# Nanobody substitutions against a Chloropicon histidine kinase

Target, a signal transduction histidine kinase from Chloropicon (possibly a single domain): MDDEEFVKQLLEEFDKEFWEAMEKIRVGLKTGELEETKIAAHSIKGSAAVFGATDLSEAAKVLEHALKNGETECQDDLTKMADKIESCFKSVDRESLASVMM

Starting nanobody: QVKLEESGGGLVQAGGSLRLSCAASERISSLDAVAWFRQAPGAEREFVAVITWGGGITYYADSVKGRFTISRDNAKVTVYLQMNNLKREDTAVYFCAVSLSYIKLTDPNYYDYWGQGTQVTVSS

Structure prediction before any mutation:
Amino acid sequence: MDDEEFVKQLLEEFDKEFWEAMEKIRVGLKTGELEETKIAAHSIKGSAAVFGATDLSEAAKVLEHALKNGETECQDDLTKMADKIESCFKSVDRESLASVMM
Amino acid sequence: QVKLEESGGGLVQAGGSLRLSCAASERISSLDAVAWFRQAPGAEREFVAVITWGGGITYYADSVKGRFTISRDNAKVTVYLQMNNLKREDTAVYFCAVSLSYIKLTDPNYYDYWGQGTQVTVSS
């Protein structure tokens, strides 16, 4: 059914965008490229909000906020924020997301 | 605030074709969805088609599948609806709308910005 295919395509795009941005976050935190990390966090915040993944969007916002405000003195804190983003993504109830798109 | 302007409506014979345009006043985010809805006299607005701006992923109402094609032009910030093999039942005011989320994309109440509409009249 076209409904199921449409939703599948949206979720596949969501997954692809998430992992691309998550990789940039992990690399950026290791290399100290914090502007790129901030942009990637912003991207996850936006796409998660569009899909209605509110906990994920909030987790990404926390990292983005810390980077925007220069709150970067503790690498362990930044890494925990990135871990939270990934954890929230893995916890997304995909059936619930799918059911609200249509 | 995005302003939307539809154009391309008019009178057409059954079996004919029209192309509607929806020009946006500002850039549309890669995360937005843009849809066409239509409203016949005395009816509620009904979903016609939607496209996601960034990914170009489309979905159509059953009544228009195979006859209508939605597309977009990023440079002109414009969404199109190509309408082929028009039927009398397609007579309506057609509205362009933008949603800031992918929630309930066939429900007009979930769209944030609306154009003023363009009339399409299909004669026999």
């Amino acid at each position: 059914m076209d409904d199921e295919e449409f939703v599948k395509q949206l979720l596949e795009e969501f997954d692809k965008e998430f992992w691309e941005a998550m990789e940039k976050i992990r690399v950026g935190l290791k290399t100290g490229e914090l502007e790129e990390t901030k942009i990637a966090a912003h991207s996850i915040k936006g796409s998660a909000a569009v899909f209605g993944a509110t906990d994920l969007s909030e987790a990404a916002k926390v990292l983005e906020h810390a980077l925007k405000n220069g709150e970067t003195e503790c690498q362990d804190d930044l890494t925990k924020m990135a871990d939270k983003i990934e954890s929230c993504f893995k916890s997304v109830d995909r059936e619930s997301l799918a059911s609200v798109m249509m | 605030q995005v302003k939307l302007e539809e154009s391309g409506g008019g009178l057409v014979q059954a079996g004919g074709s029209l192309r509607l345009s929806c020009a946006a006043s500002e850039r549309i985010s890669s995360l937005d969805a843009v849809a066409w809805f239509r409203q016949a006299p005395g009816a509620e607005r009904e979903f016609v088609a939607v496209i996601t701006w960034g990914g170009g992923i489309t979905y159509y109402a059953d009544s228009v599948k195979g006859r209508f094609t939605i597309s977009r032009d990023n440079a002109k910030v414009t969404v199109y609806l190509q309408m082929n093999n028009l039927k009398r039942e397609d007579t309506a005011v057609y509205f362009c709308a933008v949603s800031l989320s992918y929630i309930k994309l066939t429900d007009p109440n979930y769209y944030d910005y609306w154009g003023q509409g363009t009339q399409v009249t299909v004669s026999s």

The site is mostly helical. Initially, the binder's CDR1 meets target G46, S47 and V50, CDR2 lies against the N-terminal helix around target F6, and CDR3 forms backbone hydrogen bonds with target V50, V100 and M101. Numbering is sequential along each chain and follows no antibody scheme.

All structures and outcomes are computed, and none is confirmed by experiment. Each trial modifies the incumbent, the best design so far.

## Trial 1

Y102V and K104M alter CDR3. Binder Y102 contacts target L10, V50 and F51, while binder K104 pairs its backbone with target V100 and M101. The variant ranks lower. The backbone bonds survive, but valine no longer reaches L10, suggesting that the larger ring is useful.

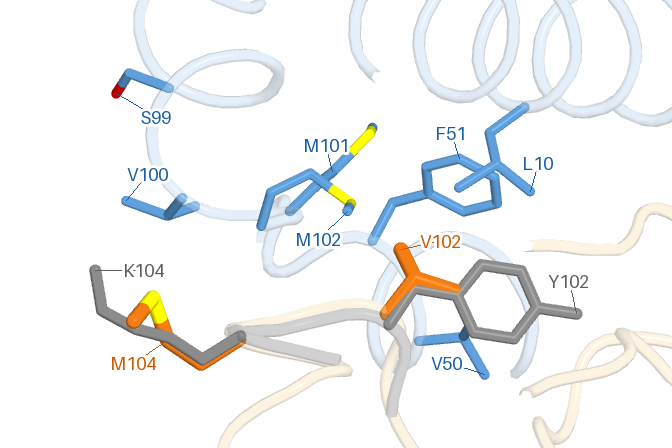
Y102V and K104M near target L10, V50, F51 and V100, with old side chains gray, new ones orange and target residues blue. Dashes in these pictures mark polar contacts in a single prediction; the text follows the consensus of the predictions, so the two can differ.

## Trial 2

S101N, Y102T and K104R change the same positions plus binder S101, which rests against target V50. The predicted loss is large. The variant cannot be placed reliably, so contacts offer no explanation.

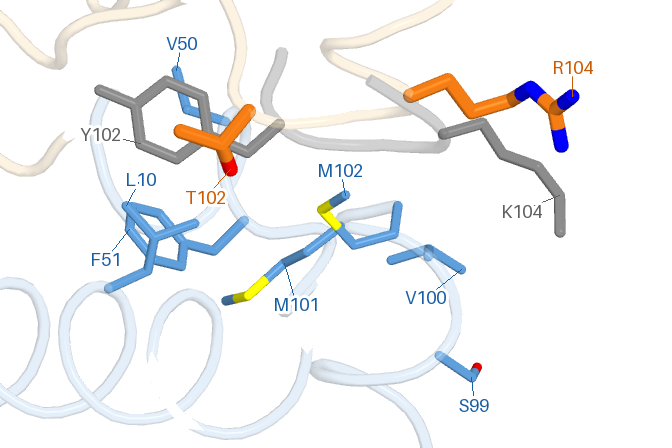
Y102T and K104R near target L10, V50, F51 and V100.

## Trial 3

L31R replaces a leucine lying against target G46, S47 and V50, while S101R and I103P change residues beside that valine. The design ranks far lower, with no dependable binding arrangement. Arginines may suit this uncharged patch poorly, or proline may distort CDR3.

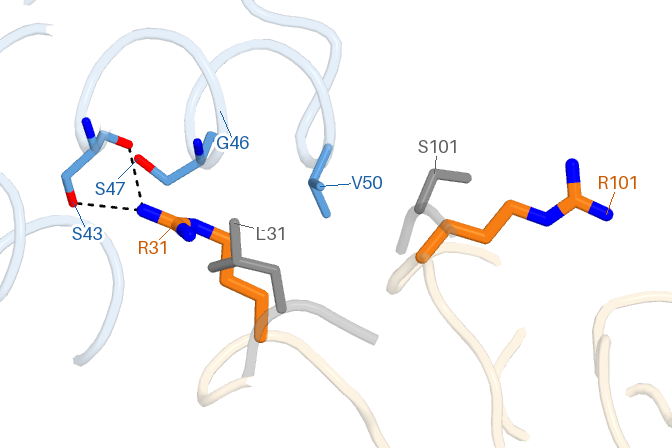
L31R and S101R near target S43, G46, S47 and V50.

## Trial 4

T52Y, L100Y and S101M enlarge binder side chains. The threonine grazes target L10, and the others adjoin target V50. A weaker binder is expected. Its placement is uncertain, leaving crowding as only a guess.

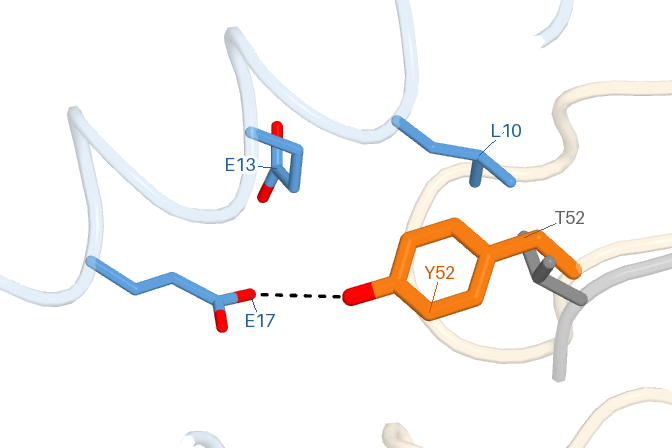
T52Y near target L10, E13 and E17.

## Trial 5

D32K, I57N and K104R span all three CDRs. The aspartate has no steady partner, the isoleucine contacts target F6, Q9 and L10, and the lysine bonds through its backbone. The modelled interface improves greatly, and this becomes the incumbent.

Binder K32 forms a salt bridge with target E17, and binder N57 and T52 hydrogen-bond to target E13. The arginine adds contact with target V100 and M102, while binder V50 and T52 settle against target F6. Binder L31 and S101 lose contact with target V50. Giving the glutamates polar partners probably helps, though no substitution is isolated.

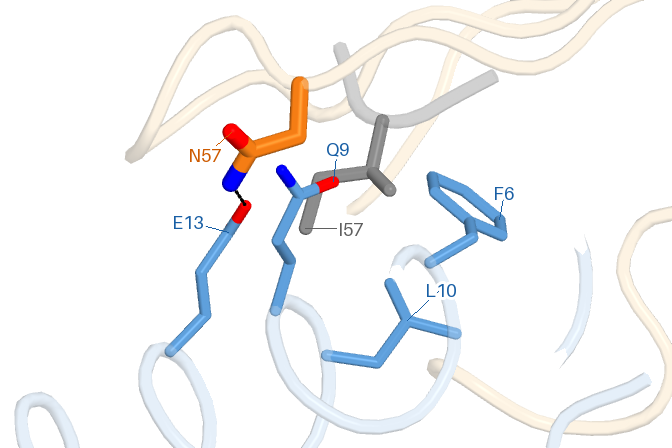
I57N near target F6, Q9, L10 and E13.

## Trial 6

T58L, Y59E and I103Q come together. The threonine skims target F6, the tyrosine covers target D2, D3, F6 and M102, and the isoleucine meets target V50, F51 and V100. Binding is predicted to weaken sharply. No reliable complex emerges, but glutamate beside aspartates and glutamine in a hydrophobic patch are plausible liabilities.

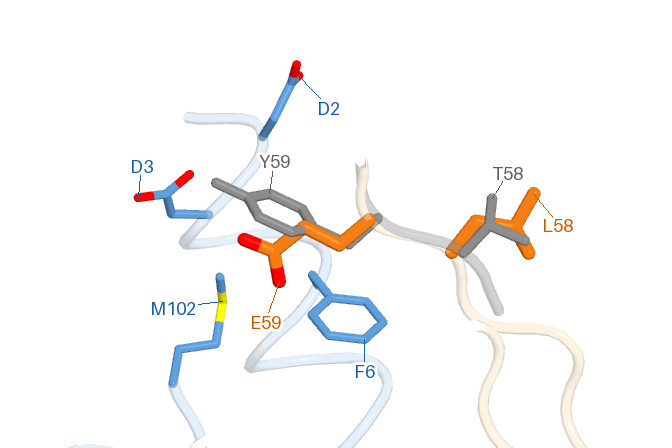
Y59E and T58L laid onto the earlier pose, near target D2, D3, F6 and M102.

## Trial 7

K32E reverses the charge facing target E17, G56A adds a methyl near target E13, and I103R replaces the isoleucine against target V50, F51 and V100. The result is a predicted loss. Binder E32 has no steady contact, the arginine retains only V100, and binder T52 loses its bond to E13. Charge repulsion and poorer hydrophobic fit may both contribute.

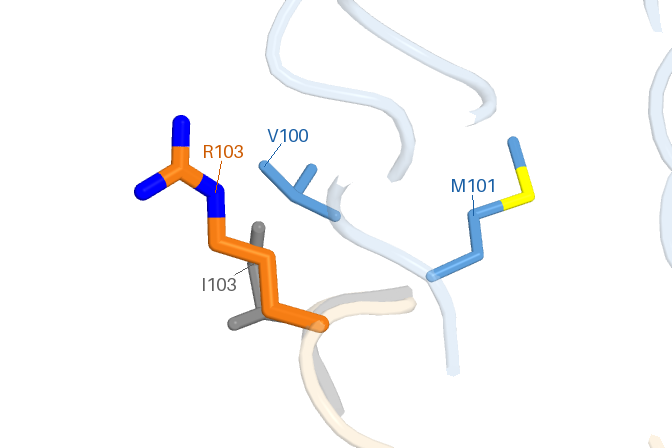
I103R near target V100 and M101, with the old binder laid onto the new pose.

## Trial 8

T58V accompanies L105S. The threonine lightly brushes target F6, while the leucine sits against target F6 and L10 and pairs its backbone with target M101. This variant ranks far lower. Its position is unresolved, although serine would plausibly leave that hydrophobic surface uncovered.

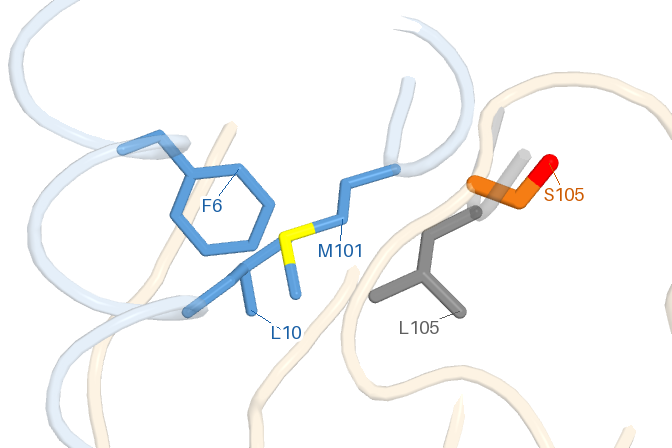
L105S laid onto the earlier pose, near target F6, L10 and M101.

## Trial 9

I103L reshapes the side chain against target V50, F51 and V100, and T106I replaces a threonine that hardly reaches target M102. The pair is predicted to strengthen binding, and both are carried forward. Leucine keeps the same partners, while binder I106 takes over contact with M102 from binder R104. Better hydrophobic coverage may explain the gain, but either substitution could be responsible.

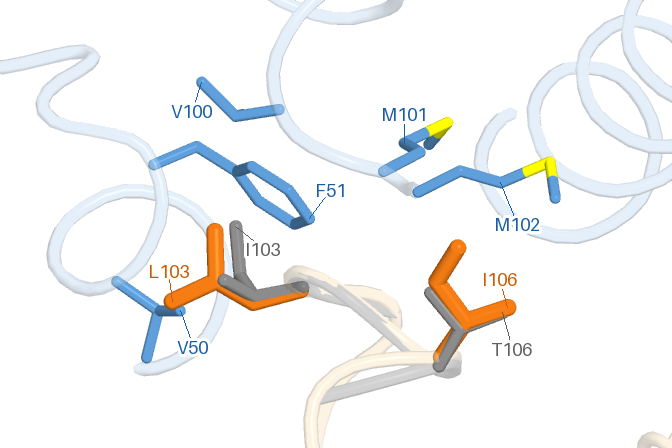
I103L and T106I near target V50, F51, V100 and M102.

## Trial 10

R104M and L105F alter residues whose backbones bond to the target's C-terminal stretch. The arginine also contacts target V100, and the leucine target F6 and L10. The modelled interface deteriorates markedly. Those contacts persist, but binder Y102 loses its hydrogen bond to target E13. Phenylalanine's bulk might displace the loop, though the contacts hardly explain so large a loss.

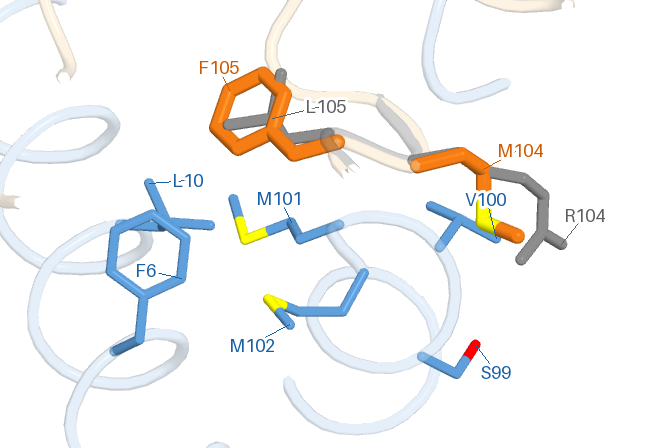
R104M and L105F near target F6, L10, V100 and M101.

## Trial 11

G54A, N57I and Y102R surround target E13. The glycine grazes it, the asparagine hydrogen-bonds to it, and the tyrosine now bonds to target E13 and E17 while lying against L10 and F14. A much weaker binder is expected. Arginine forms salt bridges with both glutamates but gives up L10 and F14, and isoleucine lacks asparagine's hydrogen bond. Charge pairing apparently cannot offset these losses.

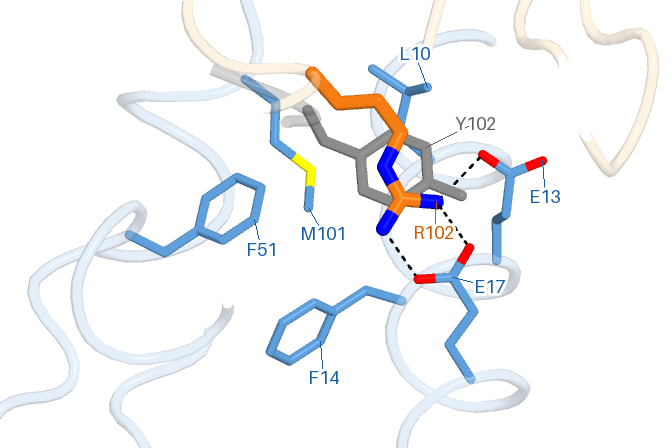
Y102R near target L10, E13, F14 and E17.

## Trial 12

T52I and N57Y replace residues that each touch target F6 and hydrogen-bond to target E13. The design ranks lower. Both replacements touch E13 without bonding to it, and binder Y102 loses its bond there too. Covering a carboxylate while removing its donors is probably costly.

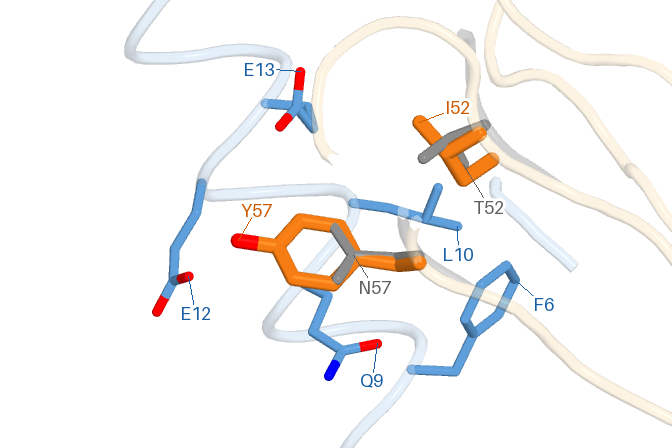
N57Y and T52I near target F6, Q9, L10 and E13.

## Trial 13

K32Q, N57I and I106T change the partners of target E17, E13 and M102, respectively. A large predicted loss follows. Glutamine moves to target V50, binder positions 52 and 57 stop bonding to E13, and threonine trades packing against M102 for a bond to its backbone. Weaker engagement of the glutamates is a likely contributor.

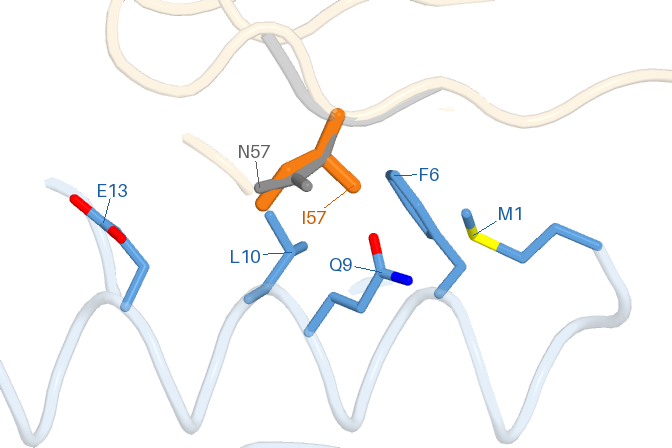
N57I near target F6, Q9, L10 and E13, with the old binder laid onto the new pose.

## Trial 14

T52I and N57S replace hydrogen-bond partners of target E13, and G54R enlarges the glycine beside it. The variant ranks far lower. It docks differently, with isoleucine against target M101, arginine salt-bridged to target D3 and serine bonded to the backbone of target V100. The bonds to E13 may therefore help orient CDR2.

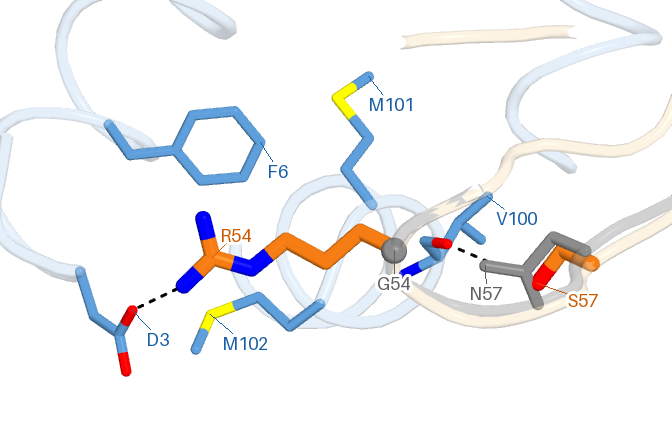
G54R and N57S near target D3, F6 and V100, with the old binder laid onto the new pose.

## Trial 15

T58L changes a residue marginally touching target F6, Y102T removes the ring spanning target L10, E13, F14 and E17, and I106V shortens the side chain against target M102. Predicted binding weakens greatly. Binder T102 keeps only L10, and valine scarcely reaches M102, so both may be too short.

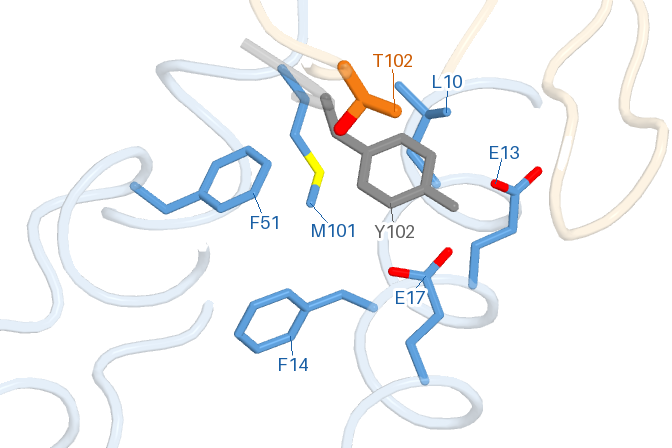
Y102T near target L10, E13, F14 and E17.

## Trial 16

G54S adds a hydroxyl near target E13, and Y59D replaces the ring over target D2, D3, F6 and M102. The modelled interface deteriorates. Serine stays peripheral, while aspartate loses D2 and M102 and sits close to D3, where like charges probably repel.

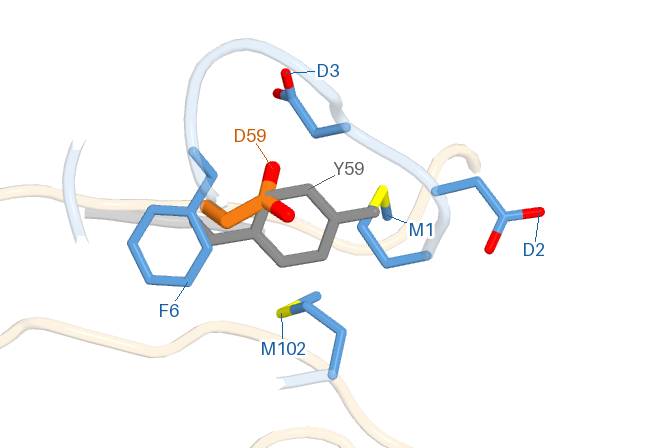
Y59D near target D2, D3, F6 and M102.

## Trial 17

T52S and G55N change residues bonded to target E13, the glycine through its backbone, and R104K replaces the arginine against target V100. The result ranks lower. The hydrogen bonds persist and asparagine adds another to target K16, but serine loses packing against target F6 and E13, as lysine does against V100. Extra hydrogen bonding seemingly fails to compensate for a looser fit.

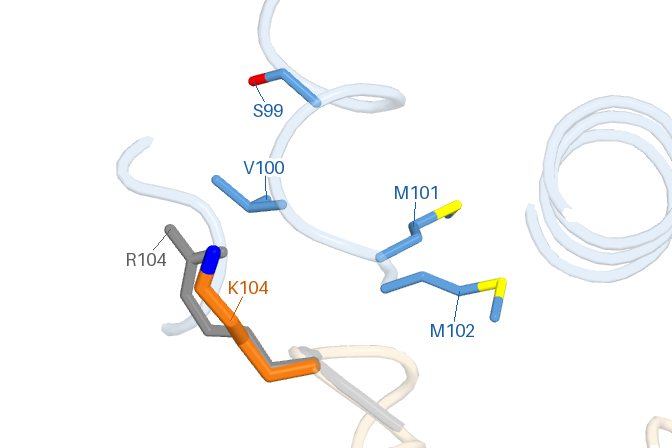
R104K near target S99, V100, M101 and M102.

## The final design and the target's preferences

The best design comes from trial 9. It carries D32K, I57N, I103L, K104R and T106I, ranks far above the start and has a confidently predicted interface.

Final nanobody: QVKLEESGGGLVQAGGSLRLSCAASERISSLKAVAWFRQAPGAEREFVAVITWGGGNTYYADSVKGRFTISRDNAKVTVYLQMNNLKREDTAVYFCAVSLSYLRLIDPNYYDYWGQGTQVTVSS

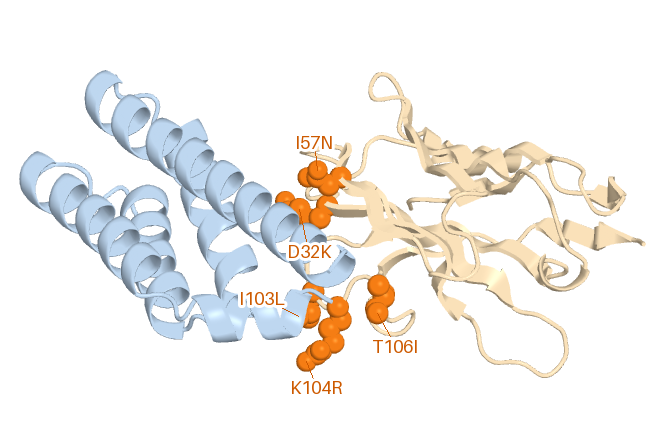
The final complex, with the target pale blue, the binder pale orange and side chains that differ from the start as orange spheres.

Because substitutions always come in groups, preferences at single positions are inferences. Around target E13 and E17, the predictions favor a positive charge at binder position 32, compact hydrogen-bond donors like binder T52 and N57, and tyrosine at 102, which combines polar bonds with contact to target L10 and F14. Binder Y59 covers target F6 and the nearby aspartates, with framework K65 salt-bridged to target D2.

On the hydrophobic surface, they favor leucines at binder positions 103 and 105 and isoleucine at 106, with the backbones of binder R104 and L105 paired to the target's C-terminal stretch. They disfavor acidic residues at binder positions 32 and 59, bulky or hydrophobic replacements at 52 and 57, short side chains at 102, polar ones at 103, and a much smaller or larger residue at 105.